Biochemist: The target is a polyketide cyclase/dehydrase/lipid transport protein from Pseudonocardiaceae, possibly just one domain. The site is a largely helical surface with flanking loops, and the binder is a nanobody, numbered sequentially along its chain.

Target: MSPTQPRPSGPPTGTPEDDPADALLRRIGAQLIAVAPEGWRRIDFTATMATMVEDFALTVVLPDGGTPPVDPPPGIKPDLMDLRHRMYEPGRGTWLSLRLVIDPPGSYVVDFNFDLDPRWDPPVPDVVFQRDFEAYPRDPAHVPGWLRERLAGGAGDGERSPRP

Starting nanobody: QVQLVESGGGLVQPGRSLRLSCAASGYTDSILLMAWYRQAPGKQRELVASITIGGSAIYADSVKGRFTISRDNGKNTVYLQMNSLKPEDTAVYYCNVGGTEYWGQGTQVTVSS

Co-folded model of the target and the binder:
Amino acid sequence: MSPTQPRPSGPPTGTPEDDPADALLRRIGAQLIAVAPEGWRRIDFTATMATMVEDFALTVVLPDGGTPPVDPPPGIKPDLMDLRHRMYEPGRGTWLSLRLVIDPPGSYVVDFNFDLDPRWDPPVPDVVFQRDFEAYPRDPAHVPGWLRERLAGGAGDGERSPRP
Amino acid sequence: QVQLVESGGGLVQPGRSLRLSCAASGYTDSILLMAWYRQAPGKQRELVASITIGGSAIYADSVKGRFTISRDNGKNTVYLQMNSLKPEDTAVYYCNVGGTEYWGQGTQVTVSS
Repeated sequence: MSPTQPRPSGPPTGTPEDDPADALLRRIGAQLIAVAPEGWRRIDFTATMATMVEDFALTVVLPDGGTPPVDPPPGIKPDLMDLRHRMYEPGRGTWLSLRLVIDPPGSYVVDFNFDLDPRWDPPVPDVVFQRDFEAYPRDPAHVPGWLRERLAGGAGDGERSPRP
Repeated sequence: QVQLVESGGGLVQPGRSLRLSCAASGYTDSILLMAWYRQAPGKQRELVASITIGGSAIYADSVKGRFTISRDNGKNTVYLQMNSLKPEDTAVYYCNVGGTEYWGQGTQVTVSS
């Protein structure tokens, strides 16, 4: 039976290395671990992404509950872009945000958001979603209402889509 | 300022091949995502293929198995090898720095006997 936990990043077996998304997740996890202070107890990483914008949040928790400042690794953005590309499903788009939680020595839980409004803060213009939709198209059945509104907006971006 | 220049279009018979190129200039670093779109007369622009700097590629269903996207990261150049061309492939093909407002002028591909 499938585990109730997402894939941990424990030791690989000589196994299904044919999953390129899993290999990217392990590489992303390794980069996050590499920037964490010694003795870290938990890494909590959130990425919200579209083709033109990204927002990364990295929290590292120490055993005493402290959360020292830690910057995301410099190579994380290209790998996250590649992960969005590999996880694209025709007609269904790709993920808009993820949360990756890592516990020592390297087991992890990942959660992908394909459909919920990621609620960018500060908000991003409608054109951001319009360009992302062109790069990662969705069939109408897989366009959530909030996204449909964003794709229809944008009088200032050269698209004219108000529906009567 | 970023400029994209497409080349390689032309008139070909069904079943033949063409190779499109798009060179991007005005960038100092490699571009993370490059793409080919096409627009036939009276139709909306559609994604044909896109490729990340890491080499992950997406293809429209209508071109899978016939078209291959590739890139030369050192030259910021993306290519589209179009094999087994069909009349339905007739369109203006546009290069795009993926998900941005930077577009080339387009190159015409016409597949006709």

Structural biologist: All structures and outcomes here are computed rather than measured. A script picks the edits, always on the binder, and each step is compared with the best design so far, the template.

Biochemist: What does Glu101→Gly do in CDR3?

Structural biologist: Glu101 packs against target Arg131 and forms a salt bridge with it. The edit is predicted to be strongly deleterious. Glycine hardly reaches Arg131, so losing both packing and charge pairing probably explains it.

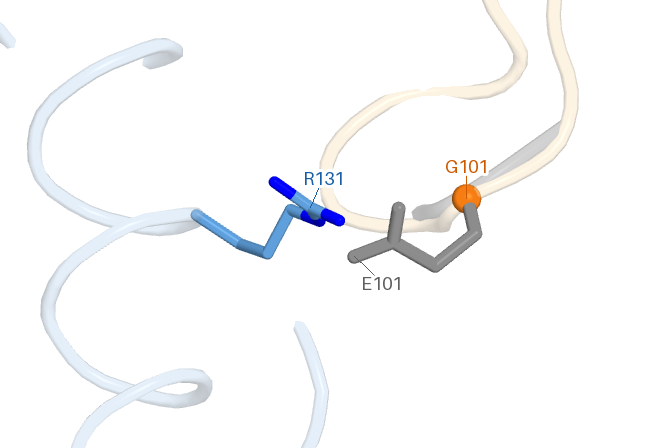
Glu101→Gly overlaid near Arg131, with old side chains gray, new ones orange and target residues blue. Each close-up shows one of several predicted models, with close polar atoms joined by dashes; only those that persist from model to model count as bonds in the text.

Biochemist: And Glu101→Leu with Ser56→Asn?

Structural biologist: Besides that salt bridge, this involves CDR2's Ser56, which hydrogen-bonds to target Asp82, His85 and Arg86. The pair scores far below the template. The pose shifts, leaving Leu101 merely packed against Arg131 and Asn56 against His85. Either loss of polar bonds could be responsible.

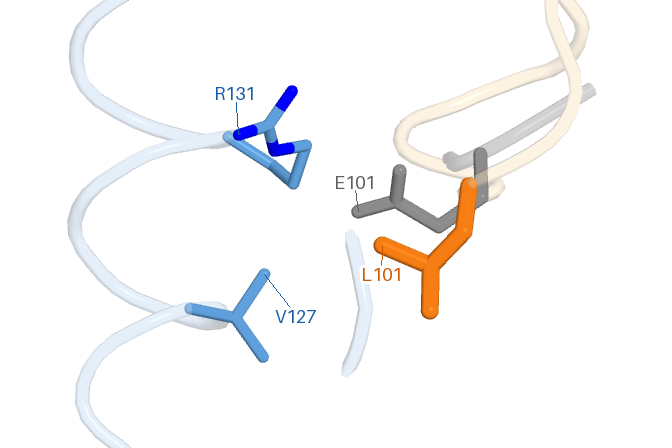
Glu101→Leu beside target Val127 and Arg131.

Biochemist: What about Leu32→Val with Ser50→Ala?

Structural biologist: Leu32 in CDR1 rests on target Lys77, Pro78 and Met81, while Ser50 in CDR2 hydrogen-bonds to target His85. The variant is much less likely to bind, by the model. No reliable pose emerges; valine's shorter reach or the missing hydroxyl might be why.

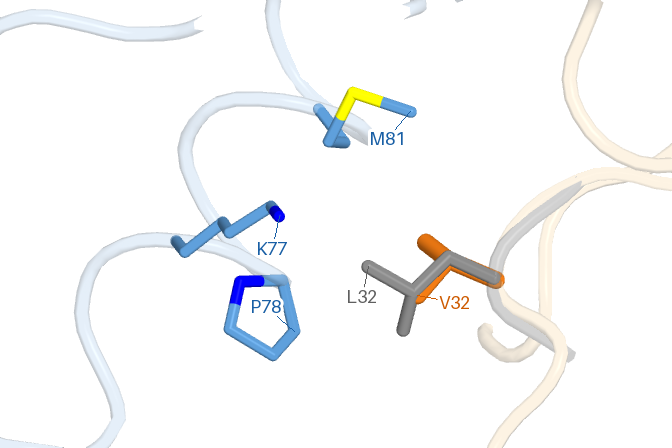
Leu32→Val overlaid near target Lys77, Pro78 and Met81.

Biochemist: How does Gly99→Ser fare?

Structural biologist: Gly99 in CDR3 makes a backbone hydrogen bond to target Thr51. The edit is predicted to be beneficial, and this becomes the template. Ser99 only grazes target Thr51 and Met52, while binder Gly98 takes over the bond. Binder Glu101 gives up its salt bridge and packs against target Val127, and binder Trp103 meets Arg131. The gain seems to come from resettling the loop, which makes that salt bridge dispensable.

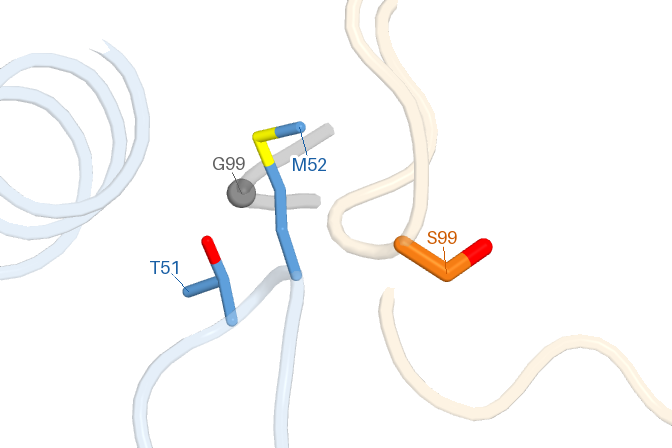
Gly99→Ser overlaid near target Thr51 and Met52.

Biochemist: What follows from Leu32→Met with Thr52→Arg?

Structural biologist: Leu32 now contacts target Lys77 and Pro78. Thr52 in CDR2 hydrogen-bonds to target Asp82 and packs against it and His85. These edits are expected to hurt badly. The model cannot place the binder with confidence. Arginine may be too long for threonine's niche, though methionine could contribute.

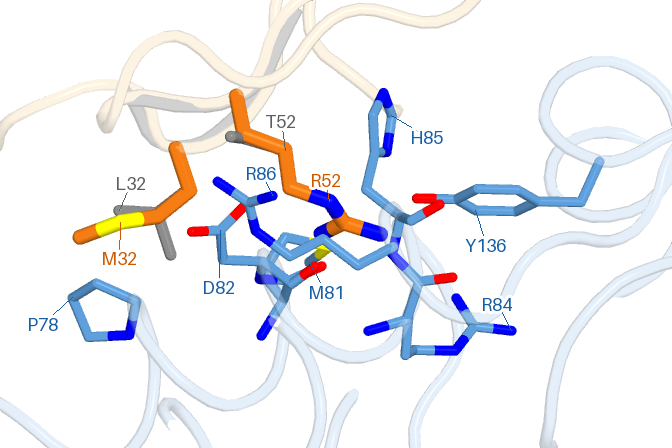
Thr52→Arg and Leu32→Met overlaid near target Pro78, Met81, Asp82 and His85.

Biochemist: And Gly54→Arg with Ala57→Pro, both in CDR2?

Structural biologist: Gly54 just brushes target Asp82, and Ala57 target His85. The variant scores above the template and replaces it. Arg54 forms a salt bridge with target Asp79 and packs against Asp82, despite the like charge of target Arg27 nearby. Pro57 still makes little contact but may stiffen the loop. The salt bridge is a plausible reason, although neither edit is tested alone.

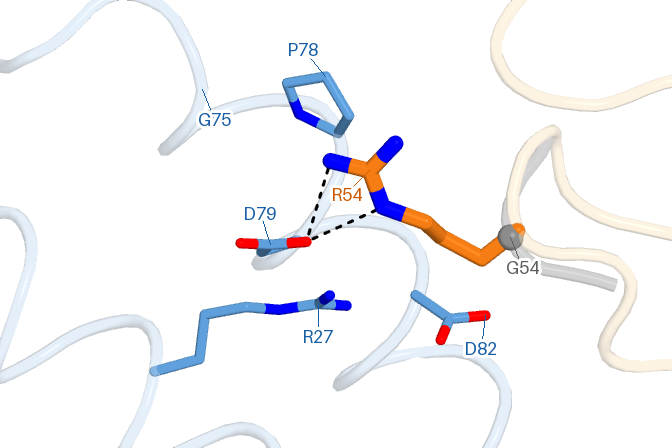
Gly54→Arg near target Arg27, Asp79 and Asp82.

Biochemist: What does Arg54→Asp with Glu101→Trp give?

Structural biologist: Arg54 holds that bridge to Asp79, and Glu101 lies against target Met52 and Val127. The combination is predicted to be very harmful. The binder adopts another pose, with Asp54 pairing with target Arg131 and Trp101 on target Phe56 and Pro72. Reversed charge or added bulk could have dislodged it.

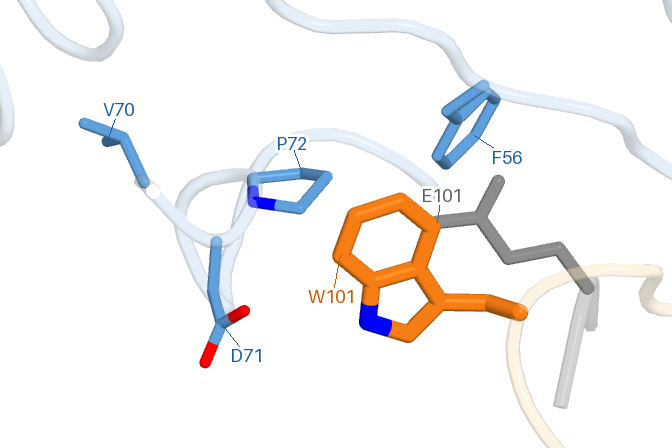
Glu101→Trp overlaid near target Phe56 and Pro72.

Biochemist: How about Gly98→Ile?

Structural biologist: Gly98 supplies the backbone bond to target Thr51. With isoleucine, the design is less likely to bind, by the model. Ile98 packs against target Thr51 and Ala135, but that bond disappears, as does one from binder Tyr37 to the Ala135 backbone. The added packing apparently cannot repay them.

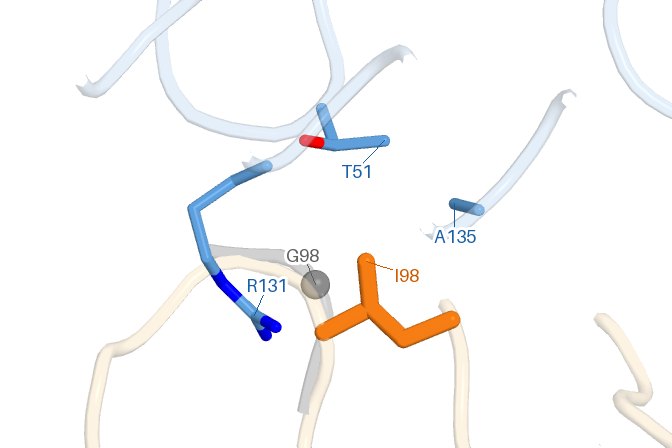
Gly98→Ile among target Thr51, Arg131 and Ala135.

Biochemist: And Arg54→Asp alone?

Structural biologist: Arg54 sits by target Asp79 and Asp82. The edit is predicted to be severely deleterious, with no dependable pose. Aspartate is probably repelled by those two acids, and this edit alone could account for its poor showing alongside Trp101.

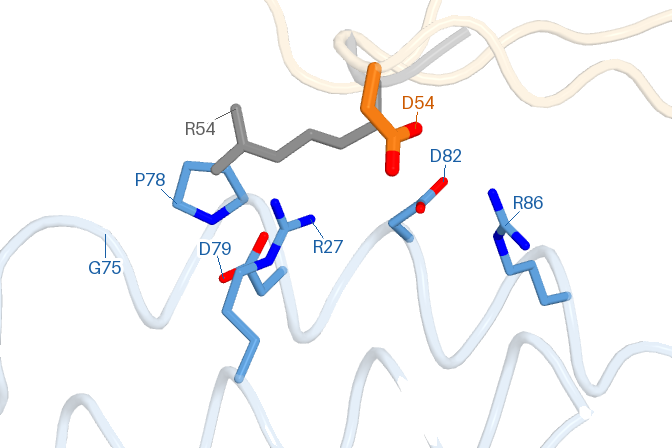
Arg54→Asp overlaid near target Arg27, Asp79 and Asp82.

Biochemist: What if Gly98→Asn accompanies Arg54→Asp?

Structural biologist: The original residues bond to target Thr51 and Asp79, respectively. This variant scores far below the template. Again the pose is uncertain, so asparagine offers no rescue, and its own effect is hidden.

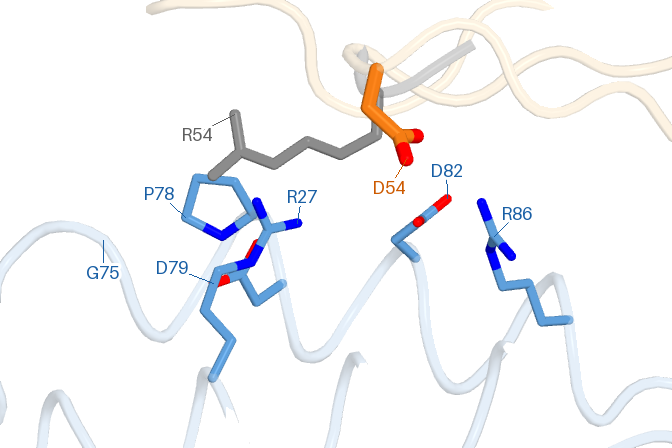
Arg54→Asp overlaid near target Asp79, Asp82 and Arg86.

Biochemist: What about Leu32→Ser with Ser99→Glu?

Structural biologist: Leu32 leans on target Lys77 and Pro78, while Ser99 skims target Thr51 and Met52. The pair is predicted to be neutral, so the template stays. Ser32 contacts target Met81, and Glu99 makes only glancing contacts, now including Lys77. Both positions look tolerant, unless the effects cancel.

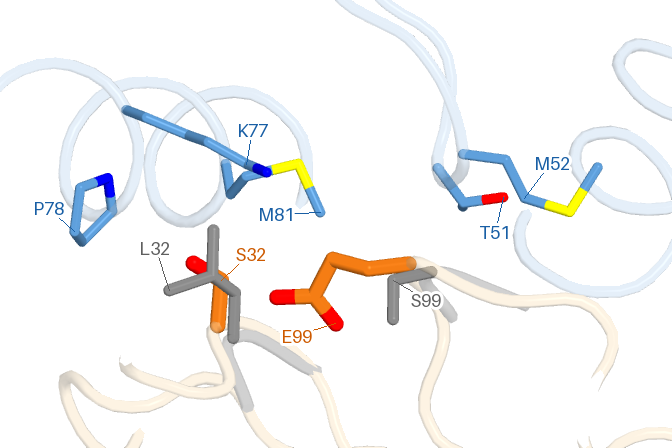
Leu32→Ser and Ser99→Glu near target Thr51, Met52, Lys77 and Met81.

Biochemist: And Leu33→Phe in CDR1?

Structural biologist: Leu33 has only faint contact with target Thr51, His85 and Tyr136. The edit is predicted to be harmless, but is not kept. The ring packs against target His85, Ala135 and Tyr136, and binder Glu101 gains a backbone bond to Arg131. However, binder Tyr37 and Asn96 lose their hydrogen bonds to Ala135 and Arg131, so gains and losses seem to balance.

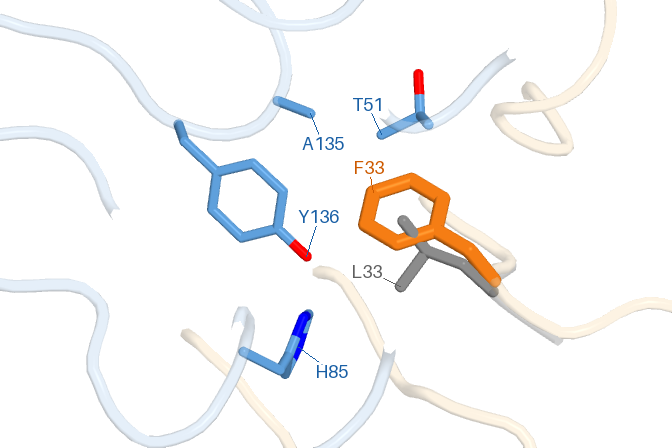
Leu33→Phe among target Thr51, His85, Ala135 and Tyr136.

Biochemist: How does Thr52→Lys with Ser99→Trp do?

Structural biologist: Thr52 bonds to target Asp82, and Ser99 lies loosely beside target Thr51 and Met52. The variant is far less likely to bind, by the model, and has no convincing pose. Lysine, like arginine, may be too long despite the acid nearby, but tryptophan could also crowd CDR3.

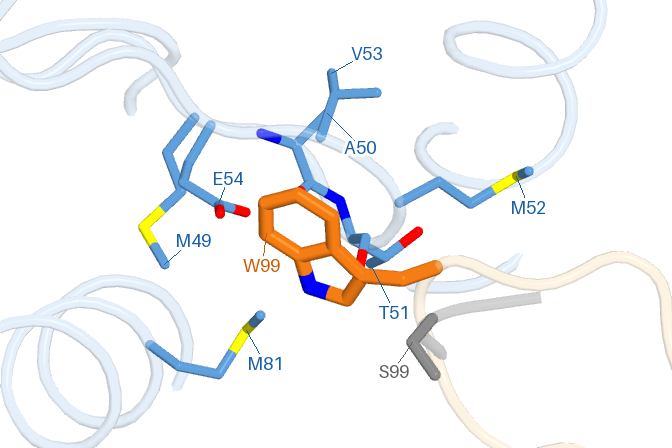
Ser99→Trp overlaid near target Thr51, Met52 and Met81.

Biochemist: What of Arg54→Asp with Ile58→Phe?

Structural biologist: Arg54 pairs with target Asp79, and Ile58 in CDR2 nestles against target His85, Tyr88 and Tyr136. Together the edits are expected to hurt greatly. In a different pose, Asp54 finds target Arg131 and Phe58 scarcely touches target Gly154. Since Asp54 alone is so costly, this says little about phenylalanine.

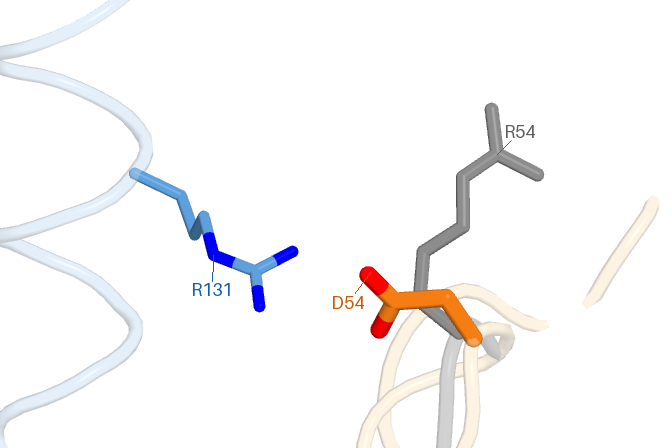
Arg54→Asp overlaid near target Arg131.

Biochemist: And Ser50→Arg?

Structural biologist: Ser50 hydrogen-bonds to target His85. Arginine is predicted to be highly harmful, and no credible pose remains. It probably cannot fit where the small hydroxyl does. With the earlier alanine variant, that suggests a need for something both small and polar.

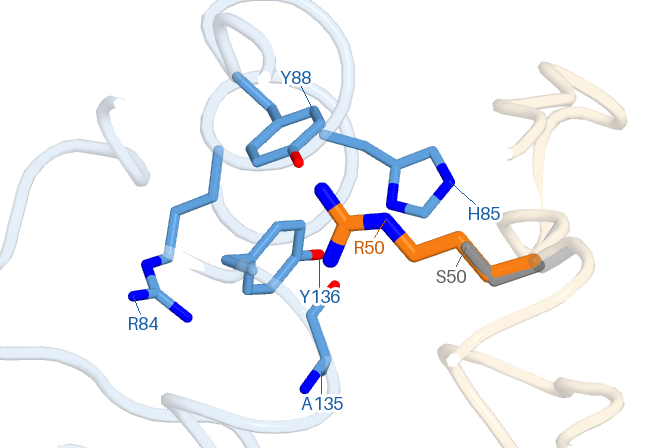
Ser50→Arg overlaid near target Arg84, His85 and Tyr88.

Biochemist: What happens with Ser56→Gly and Thr100→Gln?

Structural biologist: Ser56 hydrogen-bonds to target Asp82 and Arg86, and makes a backbone bond to His85. Thr100 in CDR3 grazes target Met52 and Arg131. The result scores below the template. Gly56 retains only the backbone bond, Gln100 remains peripheral, and binder Ser50 and Asn96 lose their hydrogen bonds too. The missing hydroxyl is the likelier cause, though it is not isolated.

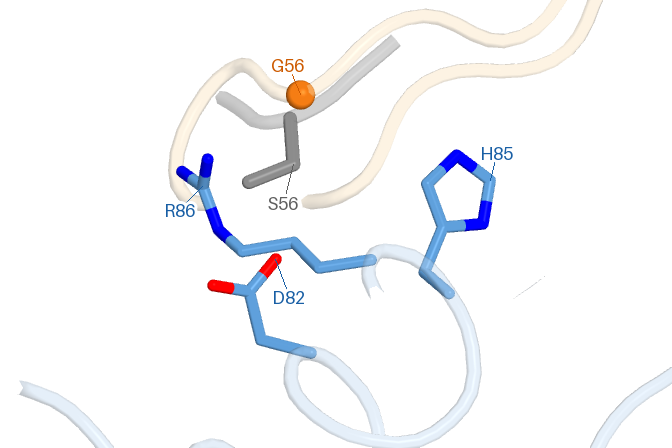
Ser56→Gly beside target Asp82, His85 and Arg86.

Biochemist: And Thr52→Val with Ser56→Thr?

Structural biologist: Both original residues hydrogen-bond to target Asp82 and contact His85. These modest chemical changes are predicted to be strongly deleterious, leaving no trustworthy pose. Valine keeps threonine's shape without its hydroxyl, while threonine adds a methyl to serine. Either might upset a closely fitted network.

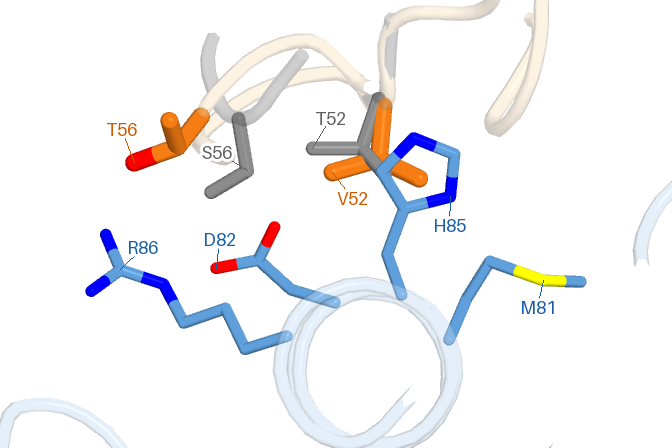
Thr52→Val and Ser56→Thr overlaid near target Asp82, His85 and Arg86.

Biochemist: What does Leu33→Tyr with Gly98→Phe do?

Structural biologist: Leu33 lightly touches target Thr51, His85 and Tyr136, and Gly98 bonds to Thr51. The variant scores far below the template. Tyr33 packs against target Met81 and His85, and Phe98 against Thr51 and Ala135. The Thr51 bond goes, and binder Tyr37 loses its hold on target Glu134 and Ala135. This echoes Ile98, suggesting that bulk there is costly, though tyrosine may share the blame.

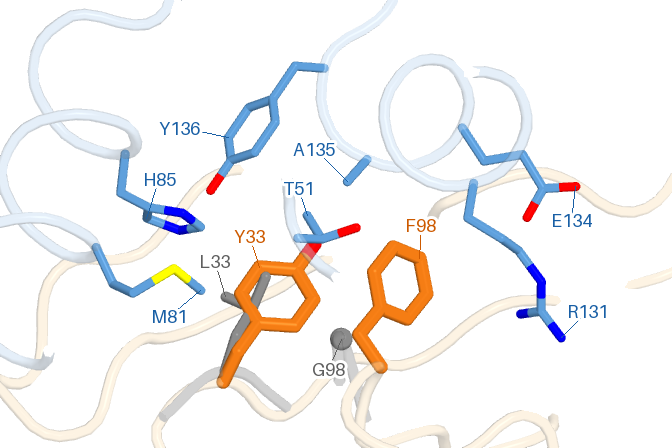
Leu33→Tyr and Gly98→Phe near target Thr51, Met81, His85 and Ala135.

Biochemist: Which design is best overall?

Structural biologist: The one carrying Gly54→Arg, Ala57→Pro and Gly99→Ser. It scores far above the start, and its interface is confidently predicted.

Final nanobody: QVQLVESGGGLVQPGRSLRLSCAASGYTDSILLMAWYRQAPGKQRELVASITIRGSPIYADSVKGRFTISRDNGKNTVYLQMNSLKPEDTAVYYCNVGSTEYWGQGTQVTVSS

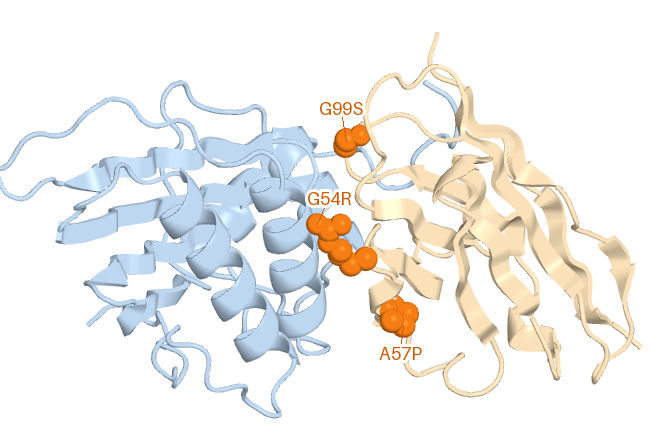
The final complex, with the target pale blue, the binder pale orange and changed side chains as orange spheres.

Biochemist: So what does this target want from a binder?

Structural biologist: The predictions favor small hydroxyl side chains in CDR2, namely Ser50, Thr52 and Ser56, facing target Asp82, His85 and Arg86. Beside them, Arg54 offers a positive charge to target Asp79, and hydrophobic Ile58 fits against target His85, Tyr88 and Tyr136.

In CDR3, they favor Gly98 for its backbone bond to target Thr51, with serine over glycine at 99 and Glu101 retained. Binder Asn96 and Trp103 engage target Arg131, while framework Tyr37 and Arg45 hold target Glu134, although those four are never varied. Binder positions 32 and 33 appear more forgiving.

The predictions argue against an acid at binder position 54, bulk at 98, long basic side chains at 50 or 52, and stripping CDR2 of its hydroxyls, though the evidence at 52 and 56 comes only from paired edits.